The binder covers a patch of a glycosyltransferase family 2 protein from Phocaeicola coprocola where strand edges, neighboring helices and loops present a mix of nonpolar and charged side chains. The binder is a 123-residue nanobody (VHH), numbered sequentially along the chain rather than by an antibody scheme. All structures and outcomes here are computed, and none has been confirmed by experiment.

Target sequence: MKLSIIVPMCNSEKYIRTCLDSLVKQDLCIDDYEIIIINYGSSDNSEEIVKEYMKQYPQILLYSQENGGQSKARNKGISLARGQYVCLVHSPYN

Starting binder: QVQLQESGGGLVQAGDSLRLSCAASGRISSTNPMGWFRQAPGKEREFVAASGYKTYYADSVKGRFTISRNNAKNTVYLQMNSLKPEDTAVYYCVASDYTIYGSGYRPSDFPYWGQGTQVTVSS

Modelled complex:
Amino acid sequence: MKLSIIVPMCNSEKYIRTCLDSLVKQDLCIDDYEIIIINYGSSDNSEEIVKEYMKQYPQILLYSQENGGQSKARNKGISLARGQYVCLVHSPYN
Amino acid sequence: QVQLQESGGGLVQAGDSLRLSCAASGRISSTNPMGWFRQAPGKEREFVAASGYKTYYADSVKGRFTISRNNAKNTVYLQMNSLKPEDTAVYYCVASDYTIYGSGYRPSDFPYWGQGTQVTVSS
């Protein structure tokens, strides 16, 4: 595992599809990277959109927790990361 | 902070059964996984089974082991049937405080680990 991409997500239904489309086009083998989505209390369609992508992209991992803020979600994603390198992606929403 | 306490390990003969139990010190949502990893001498920890959003088993134990859960008691059980010498290991109870969606579990997915219980299967 070379790369872990951490995506904290809350109420991001307008942006998450575009974000995931960009992230799944990595020039890496499927076994060499992971996309770790930390859903922290979304009340919109964010979670369902990610689940739709997971049907096609097994490198996408989804973890759902209560809303404890973006920093807590980011730190959780970092603790789950297995990549030699970690990339943080910020959601434009909380 | 969740503390986990295992029980039910021991020495048995090949073909026997054992039932492991693990109680959590606090409430764990039914969709947050509770489960088991094991570590044989000189080997890395390996996944055995977990119950959460979905129930998963390692291929090596499918059909022989059954995981079950009493959410009111915050307790997970592992019924181990048709035990083999290869099942000899320390069995660790594990738990998470978040829901995990995916095709499997990794040791890093679990923030909470018990102290382990020894299971020894003699031939």

The starting design engages the target through its CDR3 loop, which lies along the strand carrying target Leu62, Tyr63 and Ser64. Each round changes the binder and is compared with the working design, the best so far.

## Round 1: position 97

With Asp97 to Leu, the predicted complex seems more loosely bound. Asp97 forms a salt bridge with target Lys76, and the variant has no reliable pose. Leucine cannot pair with a positive charge, which probably accounts for the loss.

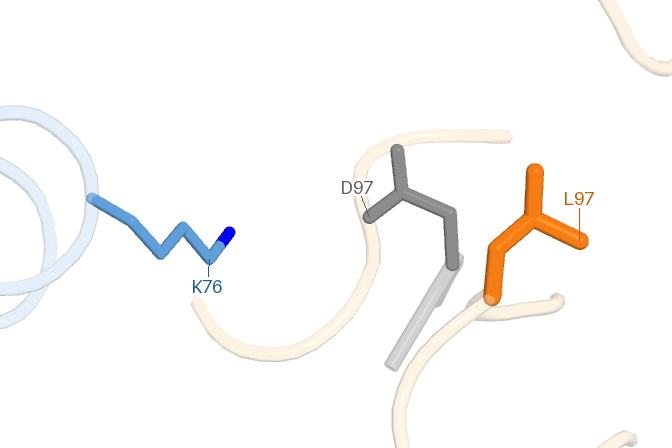
Asp97 to Leu beside target Lys76, with the old side chain gray, the new one orange and target residues blue. Throughout, dashed lines are the polar contacts of just the one model drawn; the text goes by what most predictions agree on, which may be fewer bonds.

## Round 2: positions 55, 99, 108 and 109

The variant combining Thr55 to Asn, Thr99 to Leu, Ser108 to Ala and Asp109 to His is predicted to be a severely impaired binder. Originally, Thr99 hydrogen-bonds backbone to backbone with target Ser64, and Asp109 hydrogen-bonds to target Tyr63. Ser108 only grazes the target, and Thr55, in CDR2, has no steady contact. No dependable pose emerges, and no one change can be blamed.

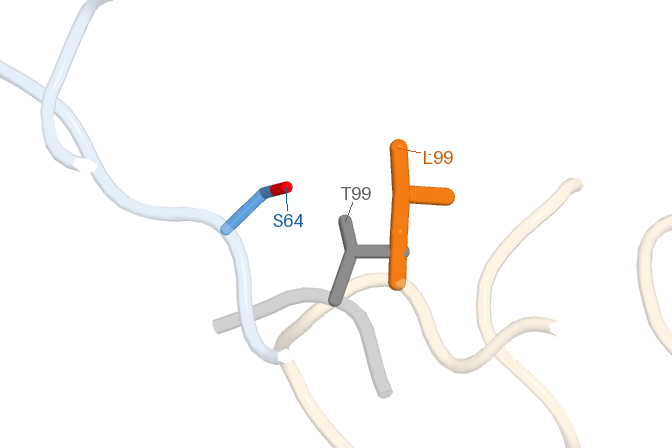
Thr99 to Leu beside target Ser64.

## Round 3: positions 97, 99, 108 and 109

Making Asp97 to Tyr, Thr99 to His, Ser108 to Glu and Asp109 to Leu within CDR3 strongly disfavors modelled binding. The variant cannot be placed with confidence. It gives up the acidic partners of both target Lys76 and target Tyr63, a plausible but unisolated cause.

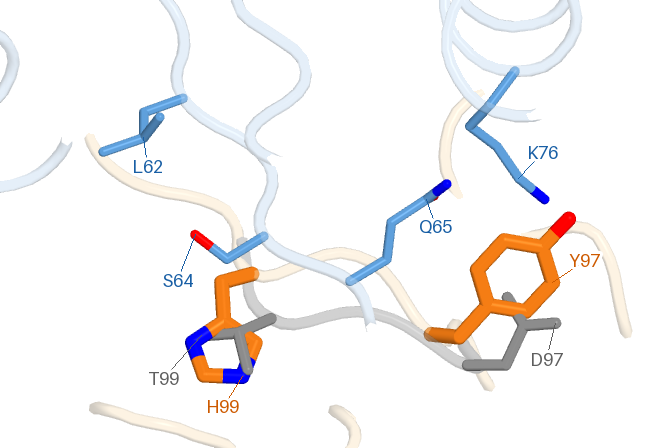
Asp97 to Tyr and Thr99 to His, laid onto the earlier pose near target Ser64, Gln65 and Lys76.

## Round 4: positions 97, 101, 106 and 109

Together, Asp97 to Tyr, Tyr101 to His, Arg106 to Glu and Asp109 to Ile are predicted to weaken binding greatly. Both aspartates are again removed. Tyr101 had packed against target Lys51 and Leu62, while Arg106 had bonded to target Glu34 and Tyr63. Reversing that charge could repel Glu34, although the variant's pose is too uncertain to tell.

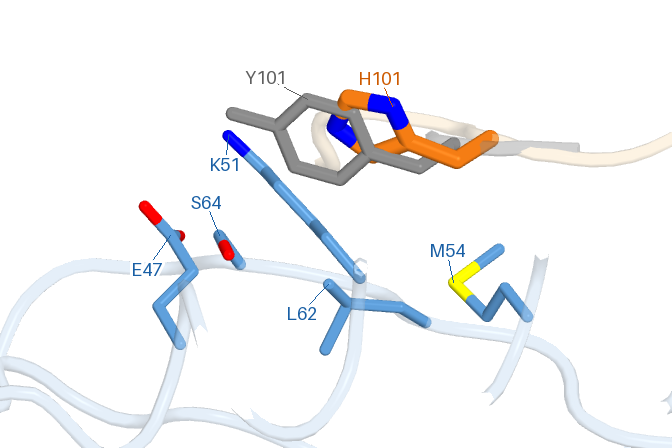
Tyr101 to His, laid onto the earlier pose near target Glu47, Lys51 and Leu62.

## Round 5: position 109

After Asp109 to Glu, predicted affinity improves. Glutamate keeps the hydrogen bond to target Tyr63 and now also packs against that residue. Its extra methylene appears to add contact while preserving the carboxylate that accepts the bond. Glu109 enters the working design.

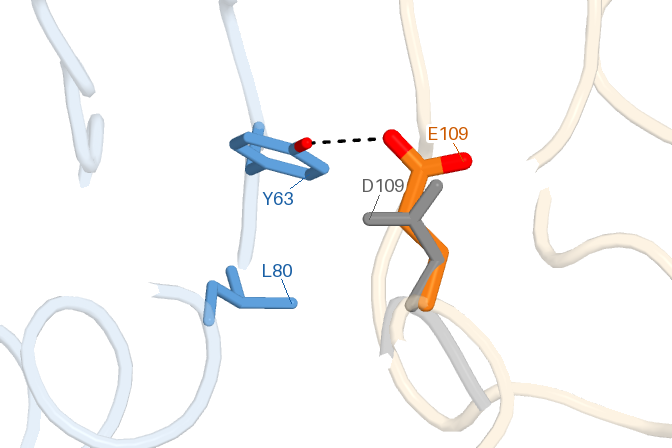
Asp109 to Glu beside target Tyr63 and Leu80.

## Round 6: positions 53 and 101

Under Tyr53 to Phe and Tyr101 to Asn, computed binding is far worse. Tyr53, in CDR2, only brushes target Lys51. Tyr101 now hydrogen-bonds to target Glu47, rests against Glu47, Lys51 and Leu62, and pairs its backbone with Leu62. The variant has no settled pose. Asparagine lacks the ring's reach and surface, making it the likelier cause.

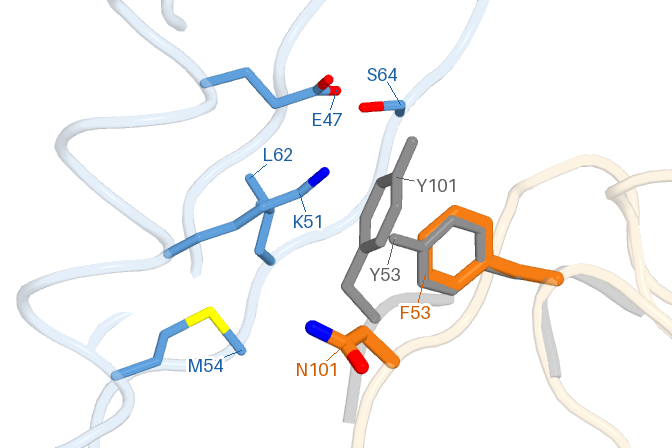
Tyr101 to Asn and Tyr53 to Phe, laid onto the earlier pose near target Glu47, Lys51 and Leu62.

## Round 7: positions 97 and 106

With Asp97 to Trp and Arg106 to Leu, the modelled complex seems much more loosely bound, and its arrangement is uncertain. These nonpolar side chains can reproduce neither the salt bridge to target Lys76 nor the arginine's hydrogen bond to target Tyr63. Either loss could contribute.

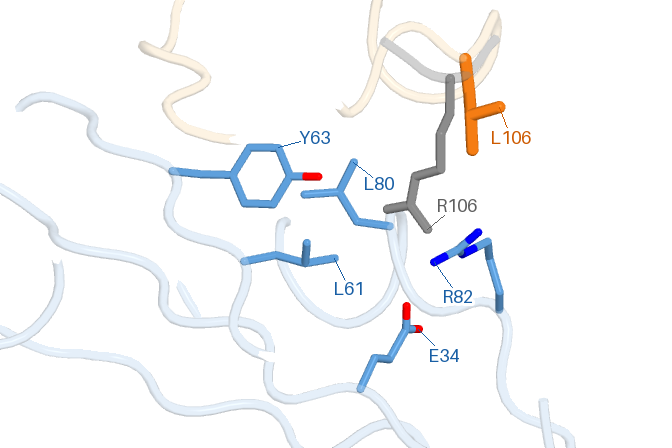
Arg106 to Leu near target Glu34, Tyr63 and Arg82.

## Round 8: positions 99 and 106

The variant carrying Thr99 to His and Arg106 to Trp is predicted to be a much poorer binder. Arg106 had bonded to target Tyr63 and lain against target Arg82. Removing that like-charge pairing might seem helpful, yet no reliable pose results. Either rigid ring may be hard to accommodate.

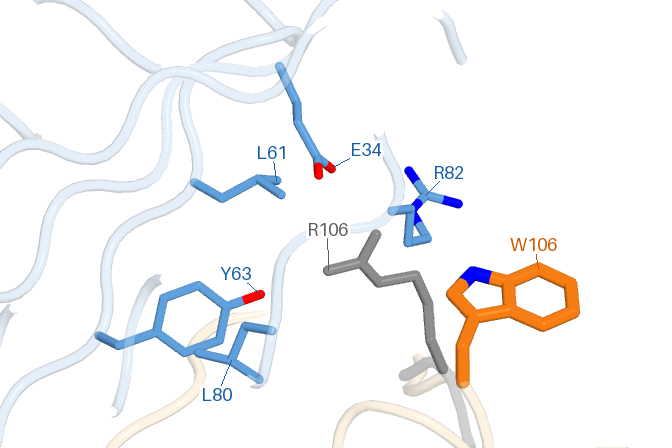
Arg106 to Trp, laid onto the earlier pose near target Glu34, Tyr63 and Arg82.

## Round 9: positions 99 and 108

Introducing Thr99 to Val and Ser108 to Tyr favors modelled binding. Valine, similar in shape to threonine, keeps the backbone bond to target Ser64 and adds packing there. Where serine only grazed target Leu80, tyrosine reaches target Arg82, hydrogen-bonding to it and lying against it. These gains seem to outweigh Arg106 losing its bond to Tyr63 and its packing on Arg82. Both changes are carried forward.

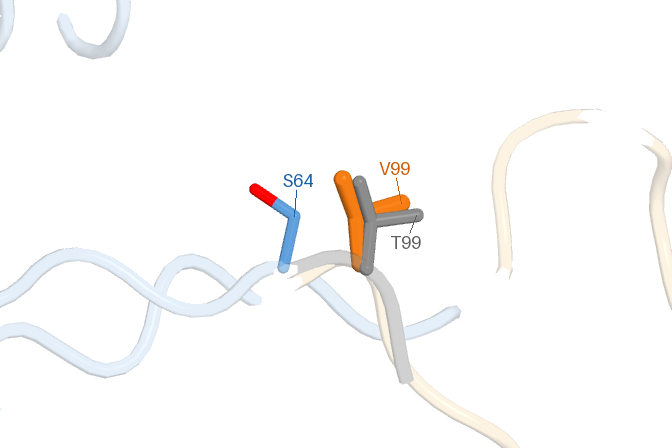
Thr99 to Val beside target Ser64.

## Round 10: positions 98 and 111

Tyr98 to Leu with Pro111 to Ala is predicted to strengthen binding. Leucine keeps the tyrosine's contacts with target Tyr63, Lys76 and Leu80, though not Gln65, and binder Tyr101 gains packing against target Tyr63 and Ser64. Position 111 makes no steady contact in either form. A smaller side chain at 98 or a freer backbone at 111 may let the loop settle closer. Both are kept.

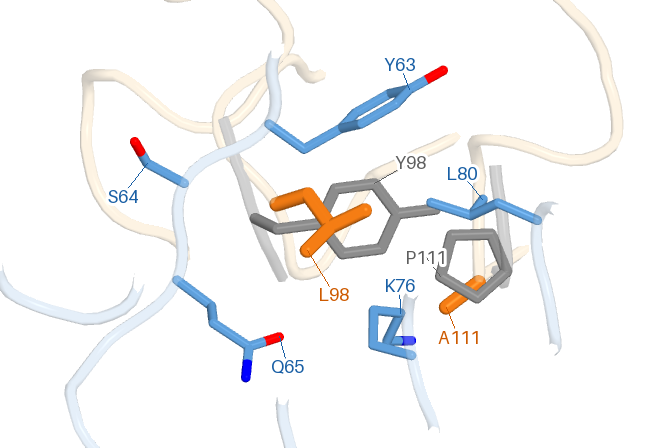
Tyr98 to Leu and Pro111 to Ala, with target Tyr63, Gln65, Lys76 and Leu80.

## Round 11: positions 98, 100, 106 and 108

After Leu98 to Asn, Ile100 to Glu, Arg106 to Trp and Tyr108 to Gln, predicted affinity falls sharply. Leu98 and Ile100 both pressed against target Tyr63, and Tyr108 engaged target Arg82. Polar replacements probably suit the Tyr63 ring poorly, but the variant yields no trustworthy pose to examine.

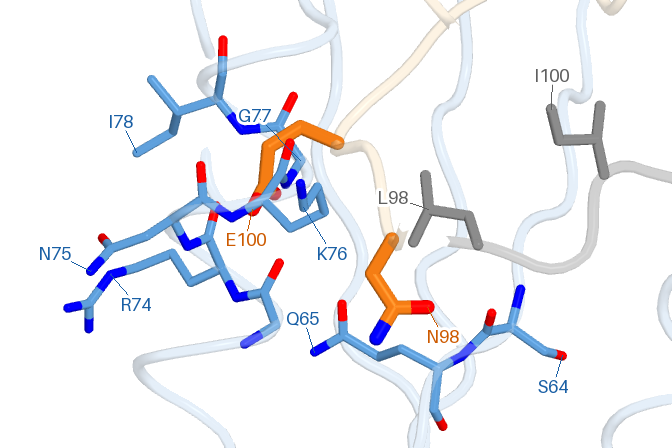
Leu98 to Asn and Ile100 to Glu, laid onto the earlier pose near target Ser64, Gln65 and Lys76.

## Round 12: positions 98 and 108

Under Leu98 to Tyr and Tyr108 to Ser, both returns to starting residues, computed binding is far worse. Tyr98 touches target Gln65 but loses Leu80, and Ser108 gives up the contacts with target Arg82, against which binder Arg106 packs again. The Asp97 salt bridge and the packing of Tyr101 against target Tyr63 also disappear, suggesting that the loop shifts.

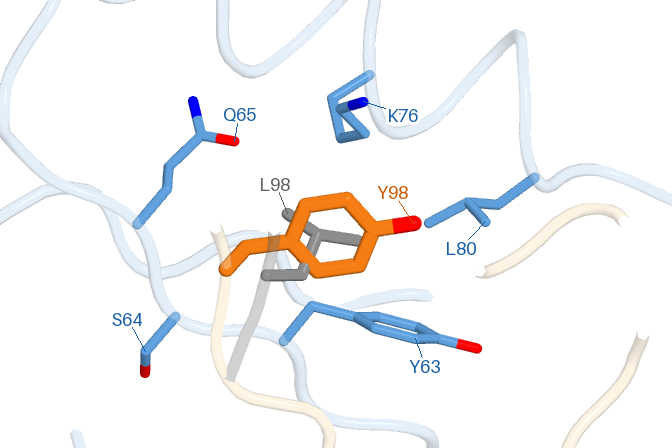
Leu98 to Tyr among target Tyr63, Gln65, Lys76 and Leu80.

## Round 13: positions 98 and 109

With Leu98 to Asn and Glu109 to Leu, the predicted complex seems far more loosely bound. No pose is well defined. The pair puts a polar group where leucine met target Tyr63, Lys76 and Leu80, and a nonpolar one where glutamate bonded to Tyr63. Both are plausible mismatches.

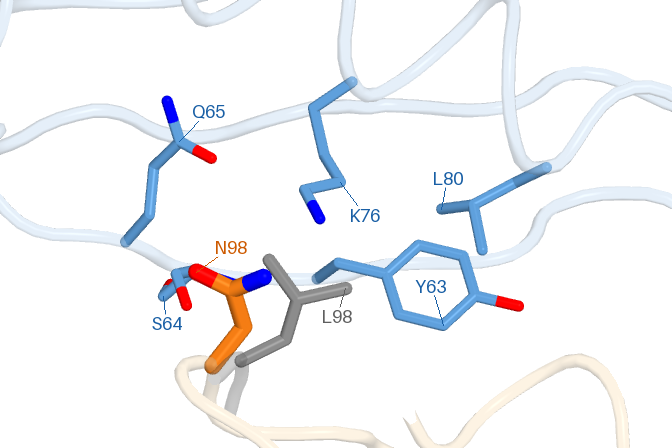
Leu98 to Asn, laid onto the earlier pose near target Tyr63, Lys76 and Leu80.

## Round 14: positions 56, 99, 103 and 108

The variant with Tyr56 to Glu, Val99 to Thr, Ser103 to Arg and Tyr108 to Ile is predicted to be an improved binder. Ile108 trades the Arg82 contacts for nonpolar packing against target Leu80. Binder Arg106 returns to lie against Arg82, and Leu98 adds contact with target Gln65. Thr99 keeps the backbone bond to Ser64 but loses valine's packing. Positions 56, in CDR2, and 103 stay clear of the target, so contacts do not explain any part they play. All four changes are adopted.

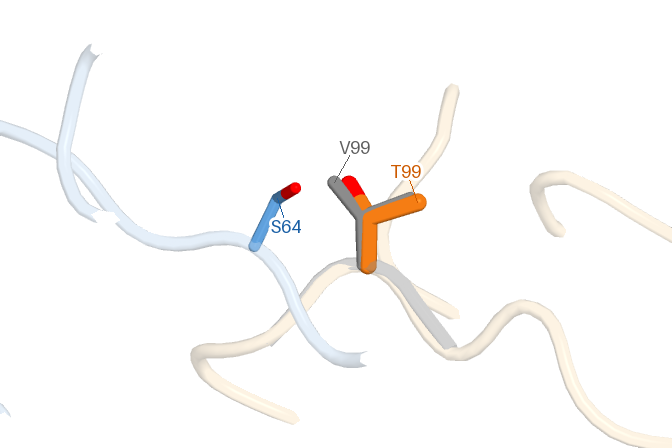
Val99 to Thr beside target Ser64.

## Round 15: position 99

Thr99 to Trp strongly disfavors modelled binding. The backbone bond to target Ser64 survives, so the contacts do not explain the drop. Since threonine and valine are both accepted here, the bulky indole may strain the loop.

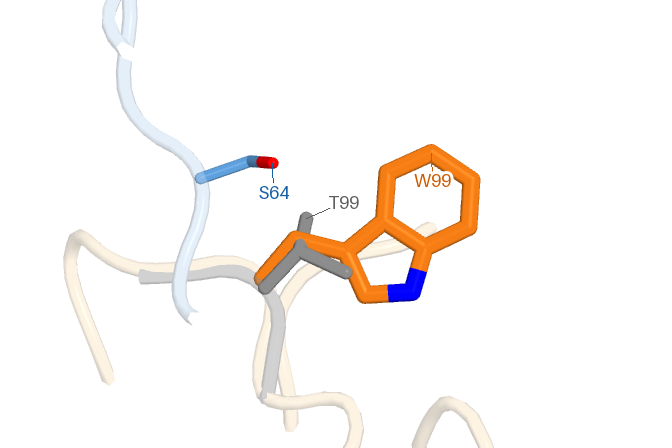
Thr99 to Trp beside target Ser64.

## Round 16: positions 97 and 106

Asp97 to Asn with Arg106 to Gln is predicted to weaken binding. The salt bridge to target Lys76 becomes a neutral hydrogen bond. Arg106 had bonded to the backbone of target Leu80 and packed against Arg82, whereas the shorter glutamine only grazes Arg82. Relief of the like-charge pairing apparently does not offset these losses.

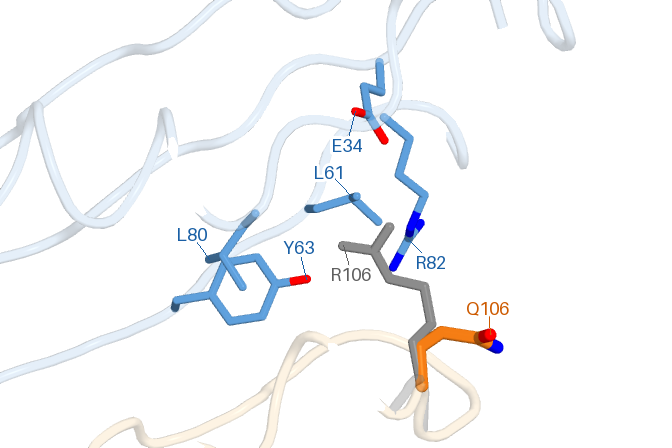
Arg106 to Gln near target Tyr63, Leu80 and Arg82.

## What the target favors

The best design is that of round 14, which has a confidently modelled interface and is predicted to bind far better than the start. It differs from the start by Glu56, Leu98, Arg103, Ile108, Glu109 and Ala111.

Final binder: QVQLQESGGGLVQAGDSLRLSCAASGRISSTNPMGWFRQAPGKEREFVAASGYKTEYADSVKGRFTISRNNAKNTVYLQMNSLKPEDTAVYYCVASDLTIYGRGYRPIEFAYWGQGTQVTVSS

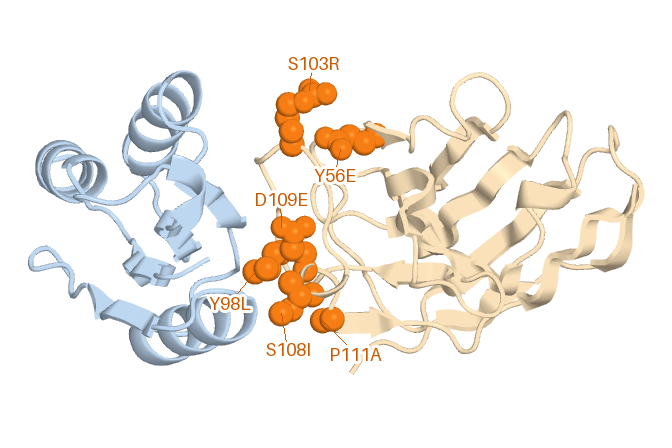
The final complex, with the target pale blue, the binder pale orange and side chains that differ from the start as orange spheres.

The predictions favor a CDR3 that pairs its backbone with the target strand, through binder position 99 at Ser64 and position 101 at Leu62. Position 99 suits a small, branched threonine or valine. At 101, tyrosine spans target Glu47, Lys51 and the strand. Binder Leu98 and Ile100 cover target Tyr63, while Glu109 hydrogen-bonds to it and packs better than aspartate. Aspartate at 97 pairs with target Lys76. Position 108 appears to suit a side chain larger than serine, either isoleucine against target Leu80 or tyrosine against Arg82. Arginine remains favored at 106 despite the neighboring positive charge.

The predictions most directly discourage leucine at 97 and tryptophan at 99. They also argue against polar residues at 98 and 100, smaller ones at 101, nonpolar ones at 109 and replacing Arg106, although those changes were tested only in combination.